The target is an alanine acetyltransferase from Undibacterium, possibly a single domain of it: MIIITTERLSLRTITTDDAAFYLTLVNDPAFITNIRDKGIRTLEEARTDIINGPMANQEKIGFSLYVMERKEDGQAIGLCGLVKRETLKNVDIGYALLPQFTGQGYAREAARATLDYAHTHLRISKLAGITSPDNGPSNQLLQDLGFQLEAVVVLAGESRDTNLYGYEF

The starting nanobody, numbered sequentially along its chain, is: QVQLVETGGGLVQPGGSLKLSCAASGSIDNILIMGWYRQAPGKQRELVATMVEDEPYYSEDSVKGRFTISRDNAKNTVYLQMNSLKPEDTAVYYCNATVYDEKVDQYWGQGTQVTVSS

Structure prediction before any mutation:
């Protein structure tokens, strides 16, 4: 189901048919370095994580991470959407791309539209964004969207620093 | 720890076919994903197809209709059958493997040139 549209992208709900794409994304070294190692190594594990994670979130709370799909060719290029963490006060924006689709403005385009969706459809008044301090491109993207760095924190259950950004509508 | 050798590139006329091969050697038991990427002149390297276990993934609908990825487990080789080739398919084609052995890493072949011209 398409949730958000942009000039070049459709952001749609993920299904178990995306398992091969999902496994490729979460085992990409850049994903692991910049986000985390989810420990998902097989298609069956990927299908299970899709069902219990993003599919369940969409049903339970009404938002999730969505597949970024190019309109022109149907290419899945990454994920973008909204995450509610027990460890954060506010809903946070999340995105990840396969490496070959970086540097083309897709993440900015998707994240901008996700901001607008969060405000206009979900009535959210403040969003968070979290990044690794070493992830220069993601830090710059949040700043360019108008997020402001609010703190450097260590999230519960983690050992490394995380930049915590805020955005108020 | 994993070496990848591509073969099968070349010059072909529009509408023609090529079959690329990528043979893996070394620590092959730890390979999660094998696949094909391509890089056209002046463009970024882009995914064409991967094989995850026995499930293929194709980057574009037009590629999906013309290209088929397959695997020979006995030879630790993946193939890319490329049919109905177009000038737009001209690129260097690279084999890639995603490997998990205590950490996730990626390995690349040297690339094989595919040129589609009349």
């Amino acid at each position: 189901m398409i949730i958000i549209t942009t000039e070049r992208l459709s952001l749609r709900t993920i299904t178990t048919d995306d398992a091969a794409f999902y496994l490729t994304l979460v085992n990409d070294p850049a994903f692991i370095t910049n986000i985390r190692d989810k420990g998902i190594r097989t298609l069956e594990e990927a299908r299970t994580d899709i069902i219990n994670g993003p599919m369940a979130n969409q049903e339970k709370i009404g938002f999730s991470l969505y597949v970024m799909e190019r309109k022109e060719d149907g290419q899945a290029i990454g994920l973008c959407g909204l995450v509610k963490r027990e460890t954060l006060k506010n809903v946070d924006i999340g995105y990840a791309l396969l490496p070959q689709f970086t540097g083309q403005g897709y993440a900015r385009e998707a994240a901008r539209a996700t901001l607008d969706y969060a405000h206009t459809h979900l009535r959210i008044s403040k969003l968070a964004g979290i990044t690794s301090p070493d992830n220069g491109p993601s830090n710059q993207l949040l700043q360019d969207l108008g997020f402001q760095l609010e703190a450097v924190v260590v999230l519960a259950g983690e050992s490394r620093d995380t930049n915590l950004y805020g955005y108020e509508f | 720890q994993v070496q990848l050798v591509e073969t099968g590139g070349g010059l072909v006329q529009p509408g023609g076919s090529l079959k690329l091969s990528c043979a893996a050697s070394g620590s092959i038991d730890n390979i999660l994903i094998m696949g094909w990427y391509r890089q056209a002149p002046g463009k970024q390297r882009e995914l064409v197809a991967t094989m995850v276990e026995d499930e293929p993934y194709y980057s574009e609908d037009s590629v999906k209709g013309r290209f088929t990825i397959s695997r020979d487990n006995a030879k630790n080789t993946v193939y890319l059958q490329m049919n109905s080739l177009k000038p737009e398919d001209t690129a260097v084609y690279y084999c890639n493997a995603t490997v998990y052995d205590e950490k996730v890493d990626q390995y690349w072949g040297q690339g094989t040139q595919v040129t589609v011209s009349s």

Every structure and outcome here comes from computer prediction, and none has been measured at the bench.

We begin with V52T, in CDR2, and predicted affinity decreases. In the starting design, which is our reference, Val52 rests against the target's Ala20, Leu23 and Leu43, an entirely nonpolar patch. Threonine has almost the same shape but trades a methyl group for a hydroxyl, which those side chains cannot hydrogen-bond with. The mutant has no reliable docked structure, so we can only infer that polarity is unwelcome here.

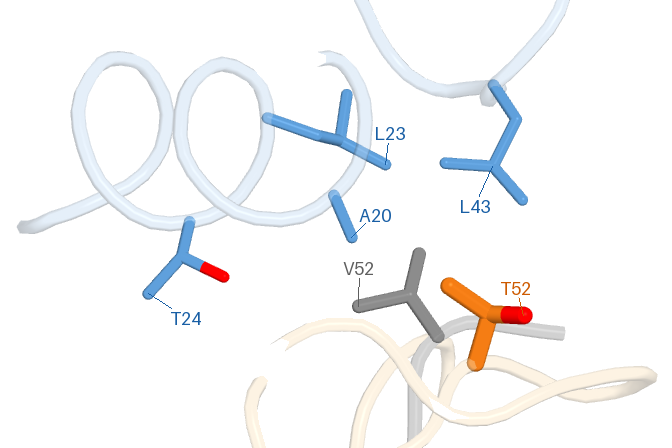
V52T laid onto the reference pose, with the old side chain in gray, the new one in orange, and the target's Ala20, Leu23, Thr24 and Leu43 in blue. In every panel, a dashed line is a polar contact in that particular model; some don't hold up in repeat predictions, and the text doesn't count them.

Over in CDR3, the V104L mutant is predicted to bind worse. The binder's Val104 leans on the target's Ile32. Leucine is also hydrophobic, but it is longer and branches farther from the backbone. Its contacts are uncertain because the complex is not convincingly modelled, though the result suggests that hydrophobicity alone is not enough.

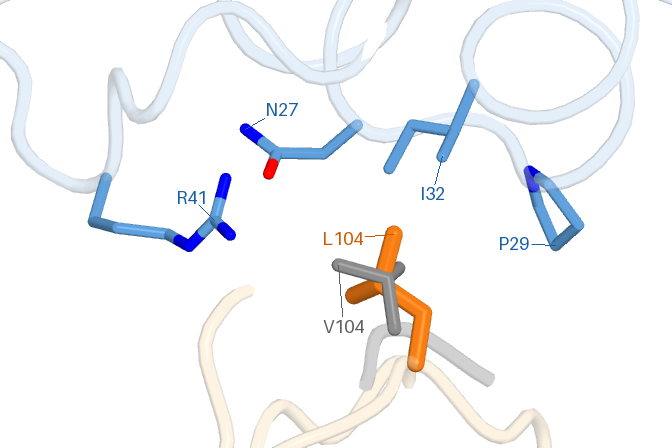
V104L with the target's Asn27, Pro29, Ile32 and Arg41.

At the same position, V104Y lowers predicted affinity. A large aromatic ring replaces the compact valine beside the target's Ile32, and no dependable binding mode emerges. Tyrosine offers more surface, but surface is useful only where there is room for it. Taken with leucine, this hints that the site prefers a short side chain.

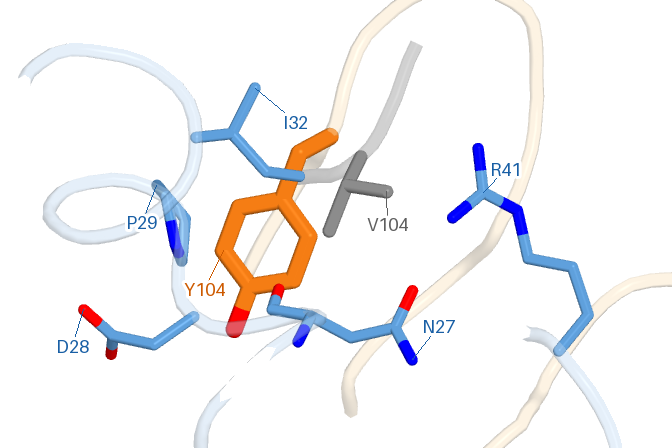
V104Y superimposed on the reference pose, near the target's Asn27, Asp28, Pro29, Ile32 and Arg41.

In CDR1 we have L32Y, which is predicted to bind worse than the reference. The binder's Leu32 lies against the target's Asn27 and Arg41. Tyrosine might seem a natural partner, since it can stack on an arginine and hydrogen-bond with an amide. Yet the mutant cannot be placed on the target with any certainty, perhaps because the rigid ring does not fit where leucine does.

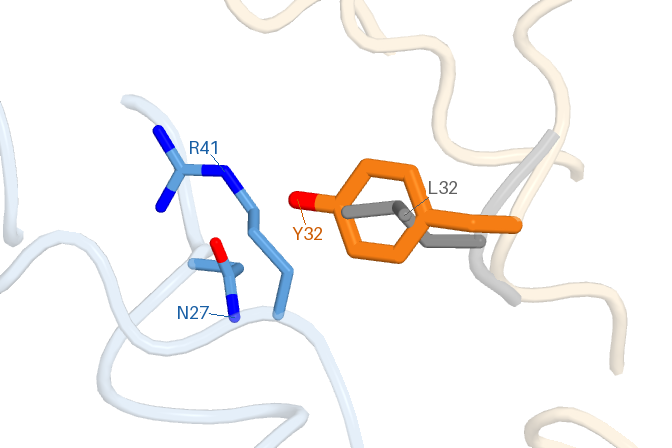
L32Y beside the target's Asn27 and Arg41.

With V104K, predicted affinity decreases. The valine's nonpolar contact with the target's Ile32 is handed to a long, flexible, positively charged side chain, and the docking becomes unreliable. Charge may contribute, but uncharged leucine and tyrosine also lose ground here. The simplest reading of all three is that valine's compact, beta-branched shape matters.

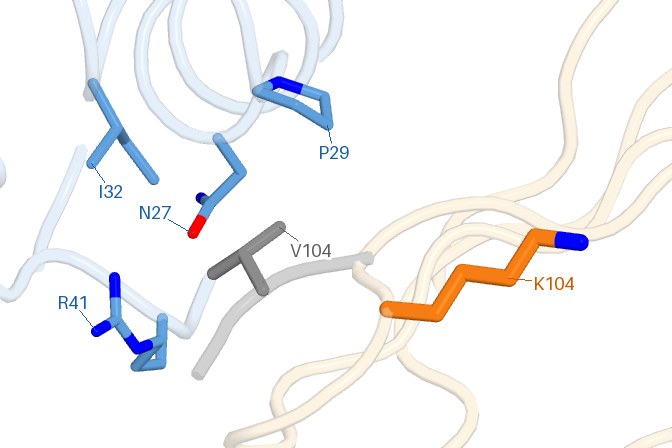
V104K overlaid on the reference pose, with the target's Asn27, Pro29, Ile32 and Arg41.

The S59R mutant, at the end of CDR2, is predicted to bind worse. Ser59 hydrogen-bonds to the target's Gln75 through its own backbone. In principle arginine could keep that bond and reach toward the target's acidic Asp73, but there is no trustworthy model of it doing either. A backbone bond requires a close approach, which a large side chain may obstruct.

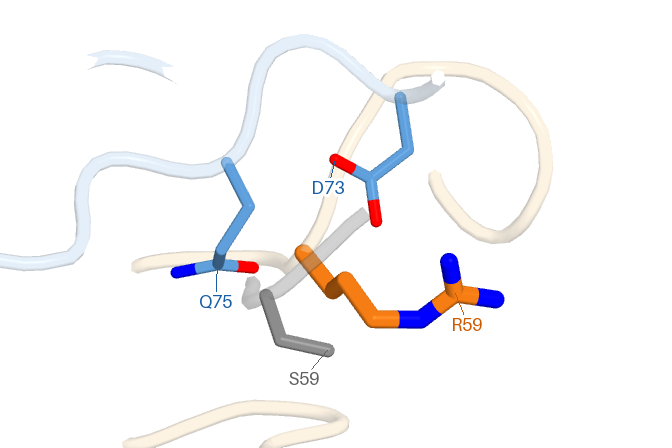
S59R with the target's Asp73 and Gln75.

Back in CDR1, we make L32I, and predicted affinity increases. Isoleucine keeps leucine's contacts with the target's Asn27 and Arg41, while the neighboring binder residue, Ile33, gains a contact with the target's Leu23. The swap preserves size and hydrophobicity and only moves the branch closer to the backbone, which may settle the loop differently against the target. This mutant becomes the reference.

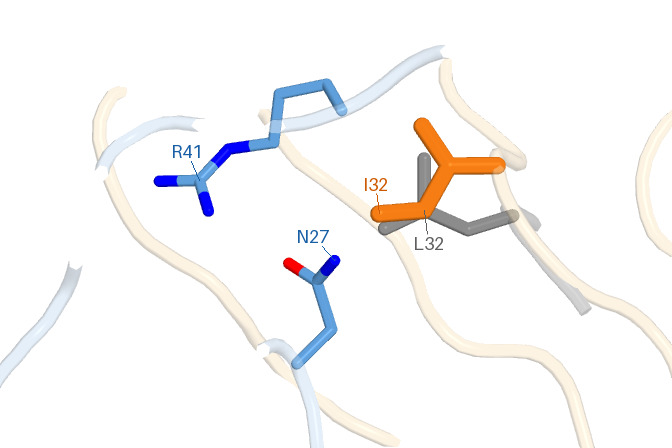
L32I next to the target's Asn27 and Arg41.

One residue along, I33Y is predicted to bind better. Ile33 touches the target's Leu23, whereas Tyr33 lies against the target's Thr24 and hydrogen-bonds to its backbone. Leu23 is not abandoned, because the binder's Ile32 now reaches it. Tyrosine plausibly suits this spot by supplying both a broad face for packing and a hydroxyl for an available backbone partner. The reference now carries L32I and I33Y.

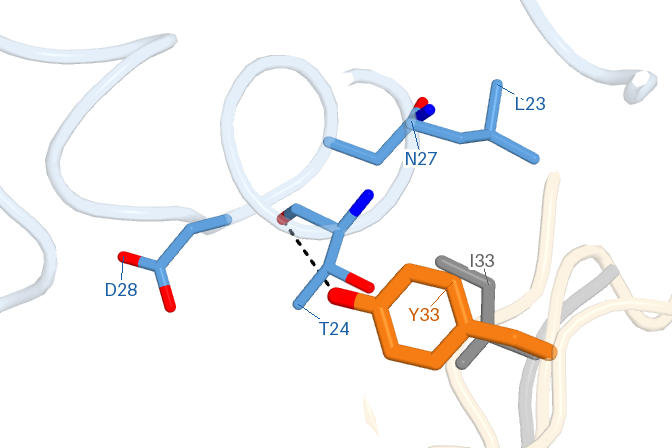
I33Y among the target's Leu23, Thr24, Asn27 and Asp28.

For Y100K, in CDR3, predicted affinity decreases sharply. The binder's Tyr100 sits against the target's Arg41, and an aromatic ring is a good companion for arginine's flat, positively charged end. Lysine removes the ring and brings a positive charge of its own. Lost packing and repulsion could both contribute, but without a credible structure for the mutant we cannot separate them.

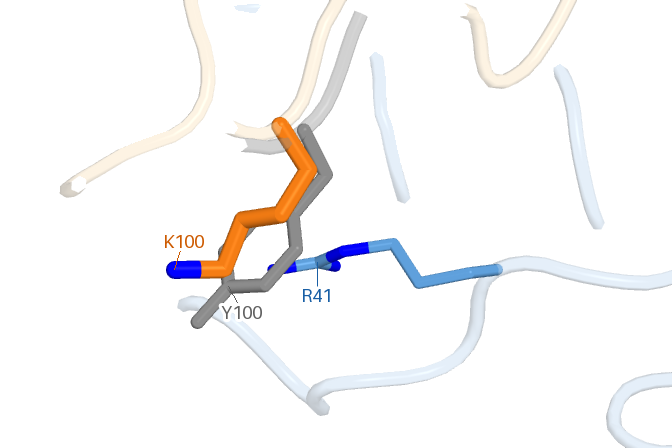
Y100K and the target's Arg41.

Turning to CDR2, Y57L is predicted to bind far worse. In the reference, Tyr57 nestles against the target's Ala20, Phe21 and Leu98, and it hydrogen-bonds to the target's Gln75 and the backbone of Ala76. Leucine is hydrophobic, but it has neither the ring's reach nor a hydroxyl. The mutant finds no well-defined position on the target, which suggests that Tyr57 is an anchor.

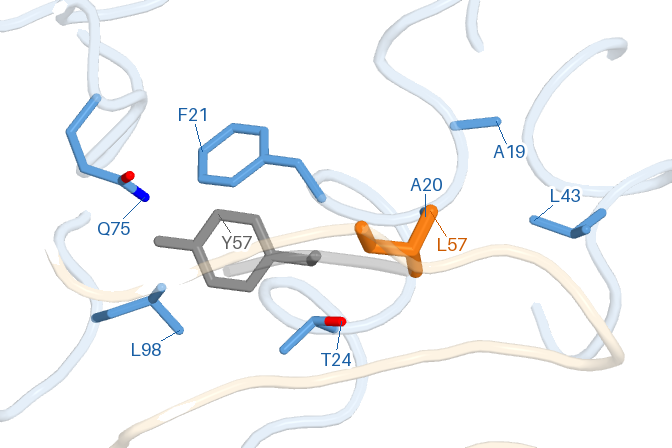
Y57L laid onto the reference pose, with the target's Ala19, Ala20, Phe21, Thr24, Leu43, Gln75 and Leu98.

The swap I32W brings a large decrease in predicted affinity. The binder's Ile32 fits against the target's Leu23, Asn27 and Arg41, and with tryptophan in its place the arrangement of the complex is left in doubt. Recall that tyrosine also fares worse here, on the starting design. Both results point to a space that takes a medium aliphatic side chain but is poorly shaped for a ring.

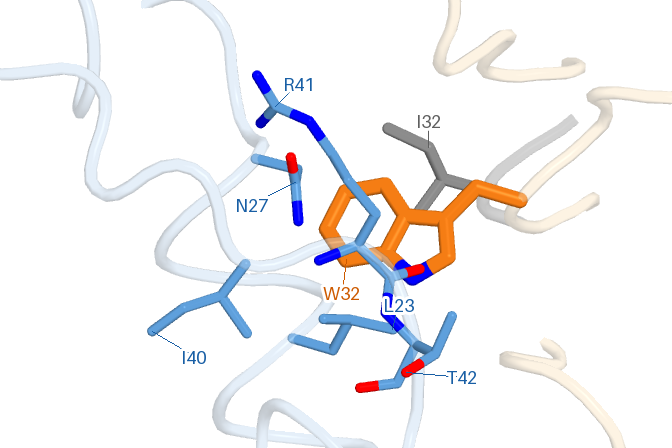
I32W superimposed on the reference pose, near the target's Leu23, Asn27, Ile40, Arg41 and Thr42.

With E55Y, in CDR2, the binder is predicted to bind worse. Glu55 touches the target's Leu43 and forms a salt bridge with the target's Arg47. Tyrosine keeps the Leu43 contact but, being neutral, loses the salt bridge. The likely lesson is that this position needs its negative charge, and that a larger nonpolar surface does not make up for it.

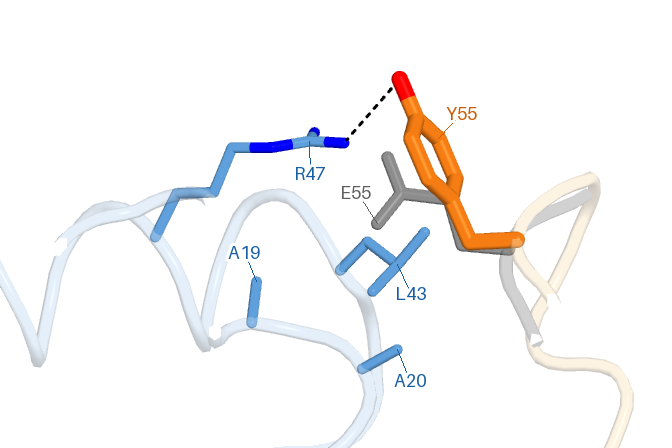
E55Y with the target's Ala19, Ala20, Leu43 and Arg47.

Next door, P56T increases predicted affinity. Pro56 only grazes the target's Ala20, and threonine does the same, so the contacts do not explain the gain. Replacing proline frees the backbone, which might let CDR2 seat Glu55 and Tyr57 more comfortably, but that is conjecture. P56T joins L32I and I33Y in the reference.

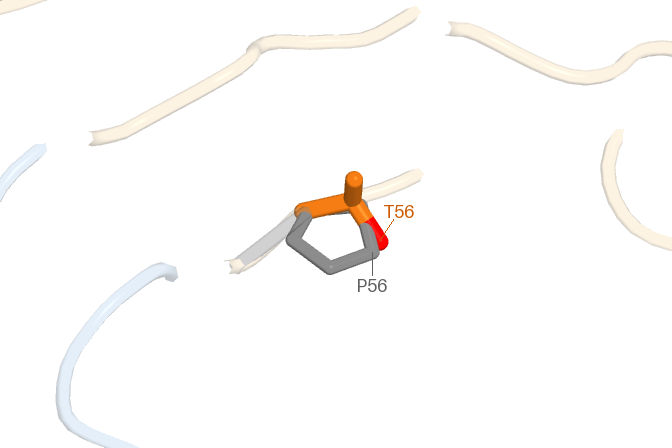
P56T, with no target residue close enough to be drawn.

On this new reference we revisit Y57L, and predicted affinity decreases steeply. Here Tyr57 contacts the target's Ala20, Phe21 and Leu98 and hydrogen-bonds to the backbone of Ala76. The mutant docks in a different way, with Leu57 against the target's Pro99 and Gln100 instead. Leucine thus fares badly in both backgrounds, supporting the idea that tyrosine helps fix the orientation of the whole nanobody.

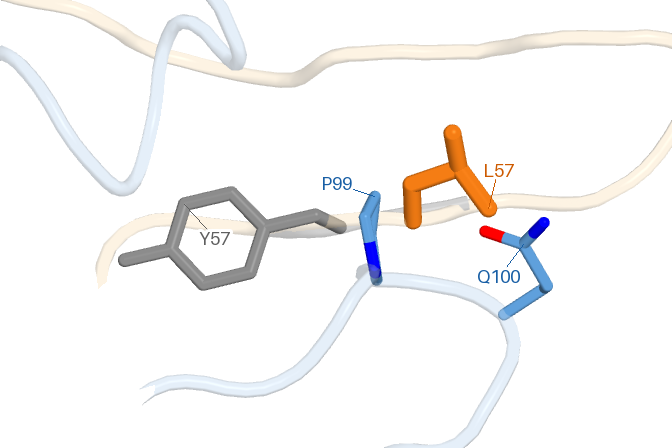
Y57L with the old binder laid onto the new pose, beside the target's Pro99 and Gln100.

The Y57F mutant is predicted to bind much worse. Phenylalanine preserves the ring's contacts with the target's Ala20, Phe21 and Leu98, but the hydrogen bond to the backbone of Ala76 is gone. Since the side chains differ only by a hydroxyl, this comparison is unusually clean. It implies that filling the hydrophobic patch is insufficient without the polar bond, something leucine cannot make either.

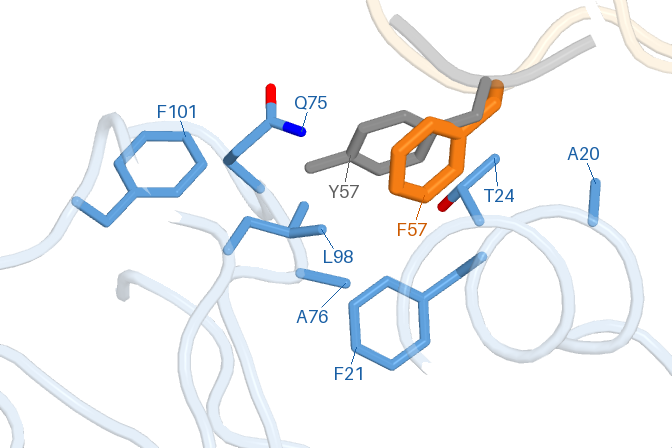
Y57F among the target's Ala20, Phe21, Thr24, Gln75, Ala76, Leu98 and Phe101.

In CDR3, Y100A makes predicted affinity decrease greatly. Alanine still touches the target's Arg41, as tyrosine does, but the nanobody shifts and loses contacts elsewhere. Its framework residue Glu46 leaves the target's Gln100, the backbone of its Leu47 stops hydrogen-bonding to that glutamine, and its Thr50 loses a hydrogen bond to the target's Thr24. Alanine adds no charge, so repulsion is not needed to explain a loss at this position. The missing ring, common to both the lysine and alanine mutants, is the likelier cause.

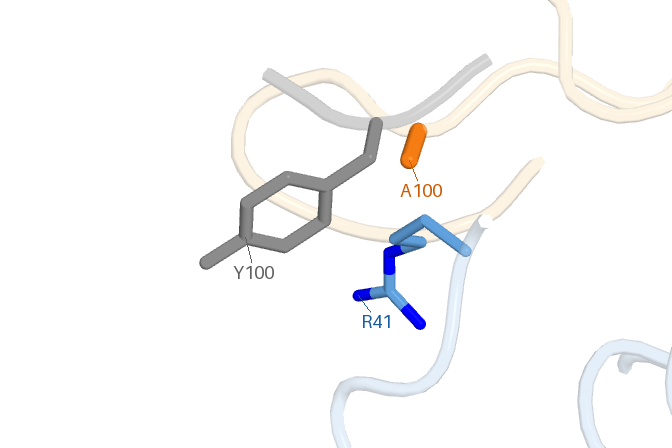
Y100A beside the target's Arg41.

With D54N, in CDR2, the nanobody is predicted to bind far worse. Aspartate and asparagine both merely brush the target's Leu43, so the local contacts offer no explanation. Farther away, the binder's Glu46 loses its contact with the target's Gln100, and the binder's Leu47 loses its backbone hydrogen bond there. The swap removes a negative charge with little change in size, so that charge may support the loop's shape or its attraction to the target. Asp54 stays.

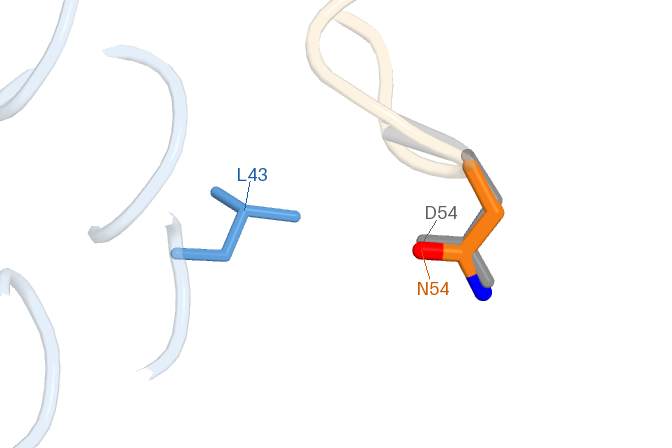
D54N near the target's Leu43.

The best design overall carries L32I, I33Y and P56T. It is predicted to bind far better than the starting nanobody, and its interface is modelled with confidence. Its sequence is: QVQLVETGGGLVQPGGSLKLSCAASGSIDNIIYMGWYRQAPGKQRELVATMVEDETYYSEDSVKGRFTISRDNAKNTVYLQMNSLKPEDTAVYYCNATVYDEKVDQYWGQGTQVTVSS

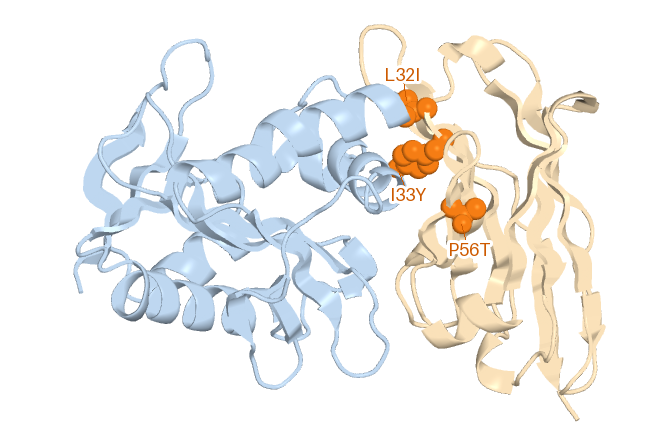
The whole final complex, with the target in pale blue, the binder in pale orange, and the side chains that differ from the start as orange spheres.

So what does this target want from a binder? In CDR2, the predictions favor tyrosine at position 57, with its ring against the target's Ala20, Phe21 and Leu98 and its hydroxyl bonded to the backbone of Ala76. They favor a small nonpolar valine at 52 for the target's Ala20, Leu23 and Leu43, and glutamate at 55 to pair with the target's Arg47. Aspartate is preferred to asparagine at 54, and threonine to proline at 56, although neither makes much direct contact.

In CDR1, the preference is for isoleucine at 32, against the target's Leu23, Asn27 and Arg41, and tyrosine at 33 to reach the backbone of Thr24. In CDR3, it is for tyrosine at 100 against the target's Arg41 and a compact valine at 104 against the target's Ile32. The binder's Glu46, Leu47 and Thr50 add support at the target's Gln100 and Thr24, though they are never swapped themselves.

The predictions argue against aromatic rings at binder position 32, longer side chains at 104, a hydroxyl at 52 and arginine at 59. They also discourage neutralizing 54 or 55, and most strongly, along with the loss of Asp54 or tryptophan at 32, giving up the tyrosine at 57 or 100. What they favor throughout is a side chain that fits the available space while keeping the hydrogen bonds and charges that appear to hold the nanobody in position.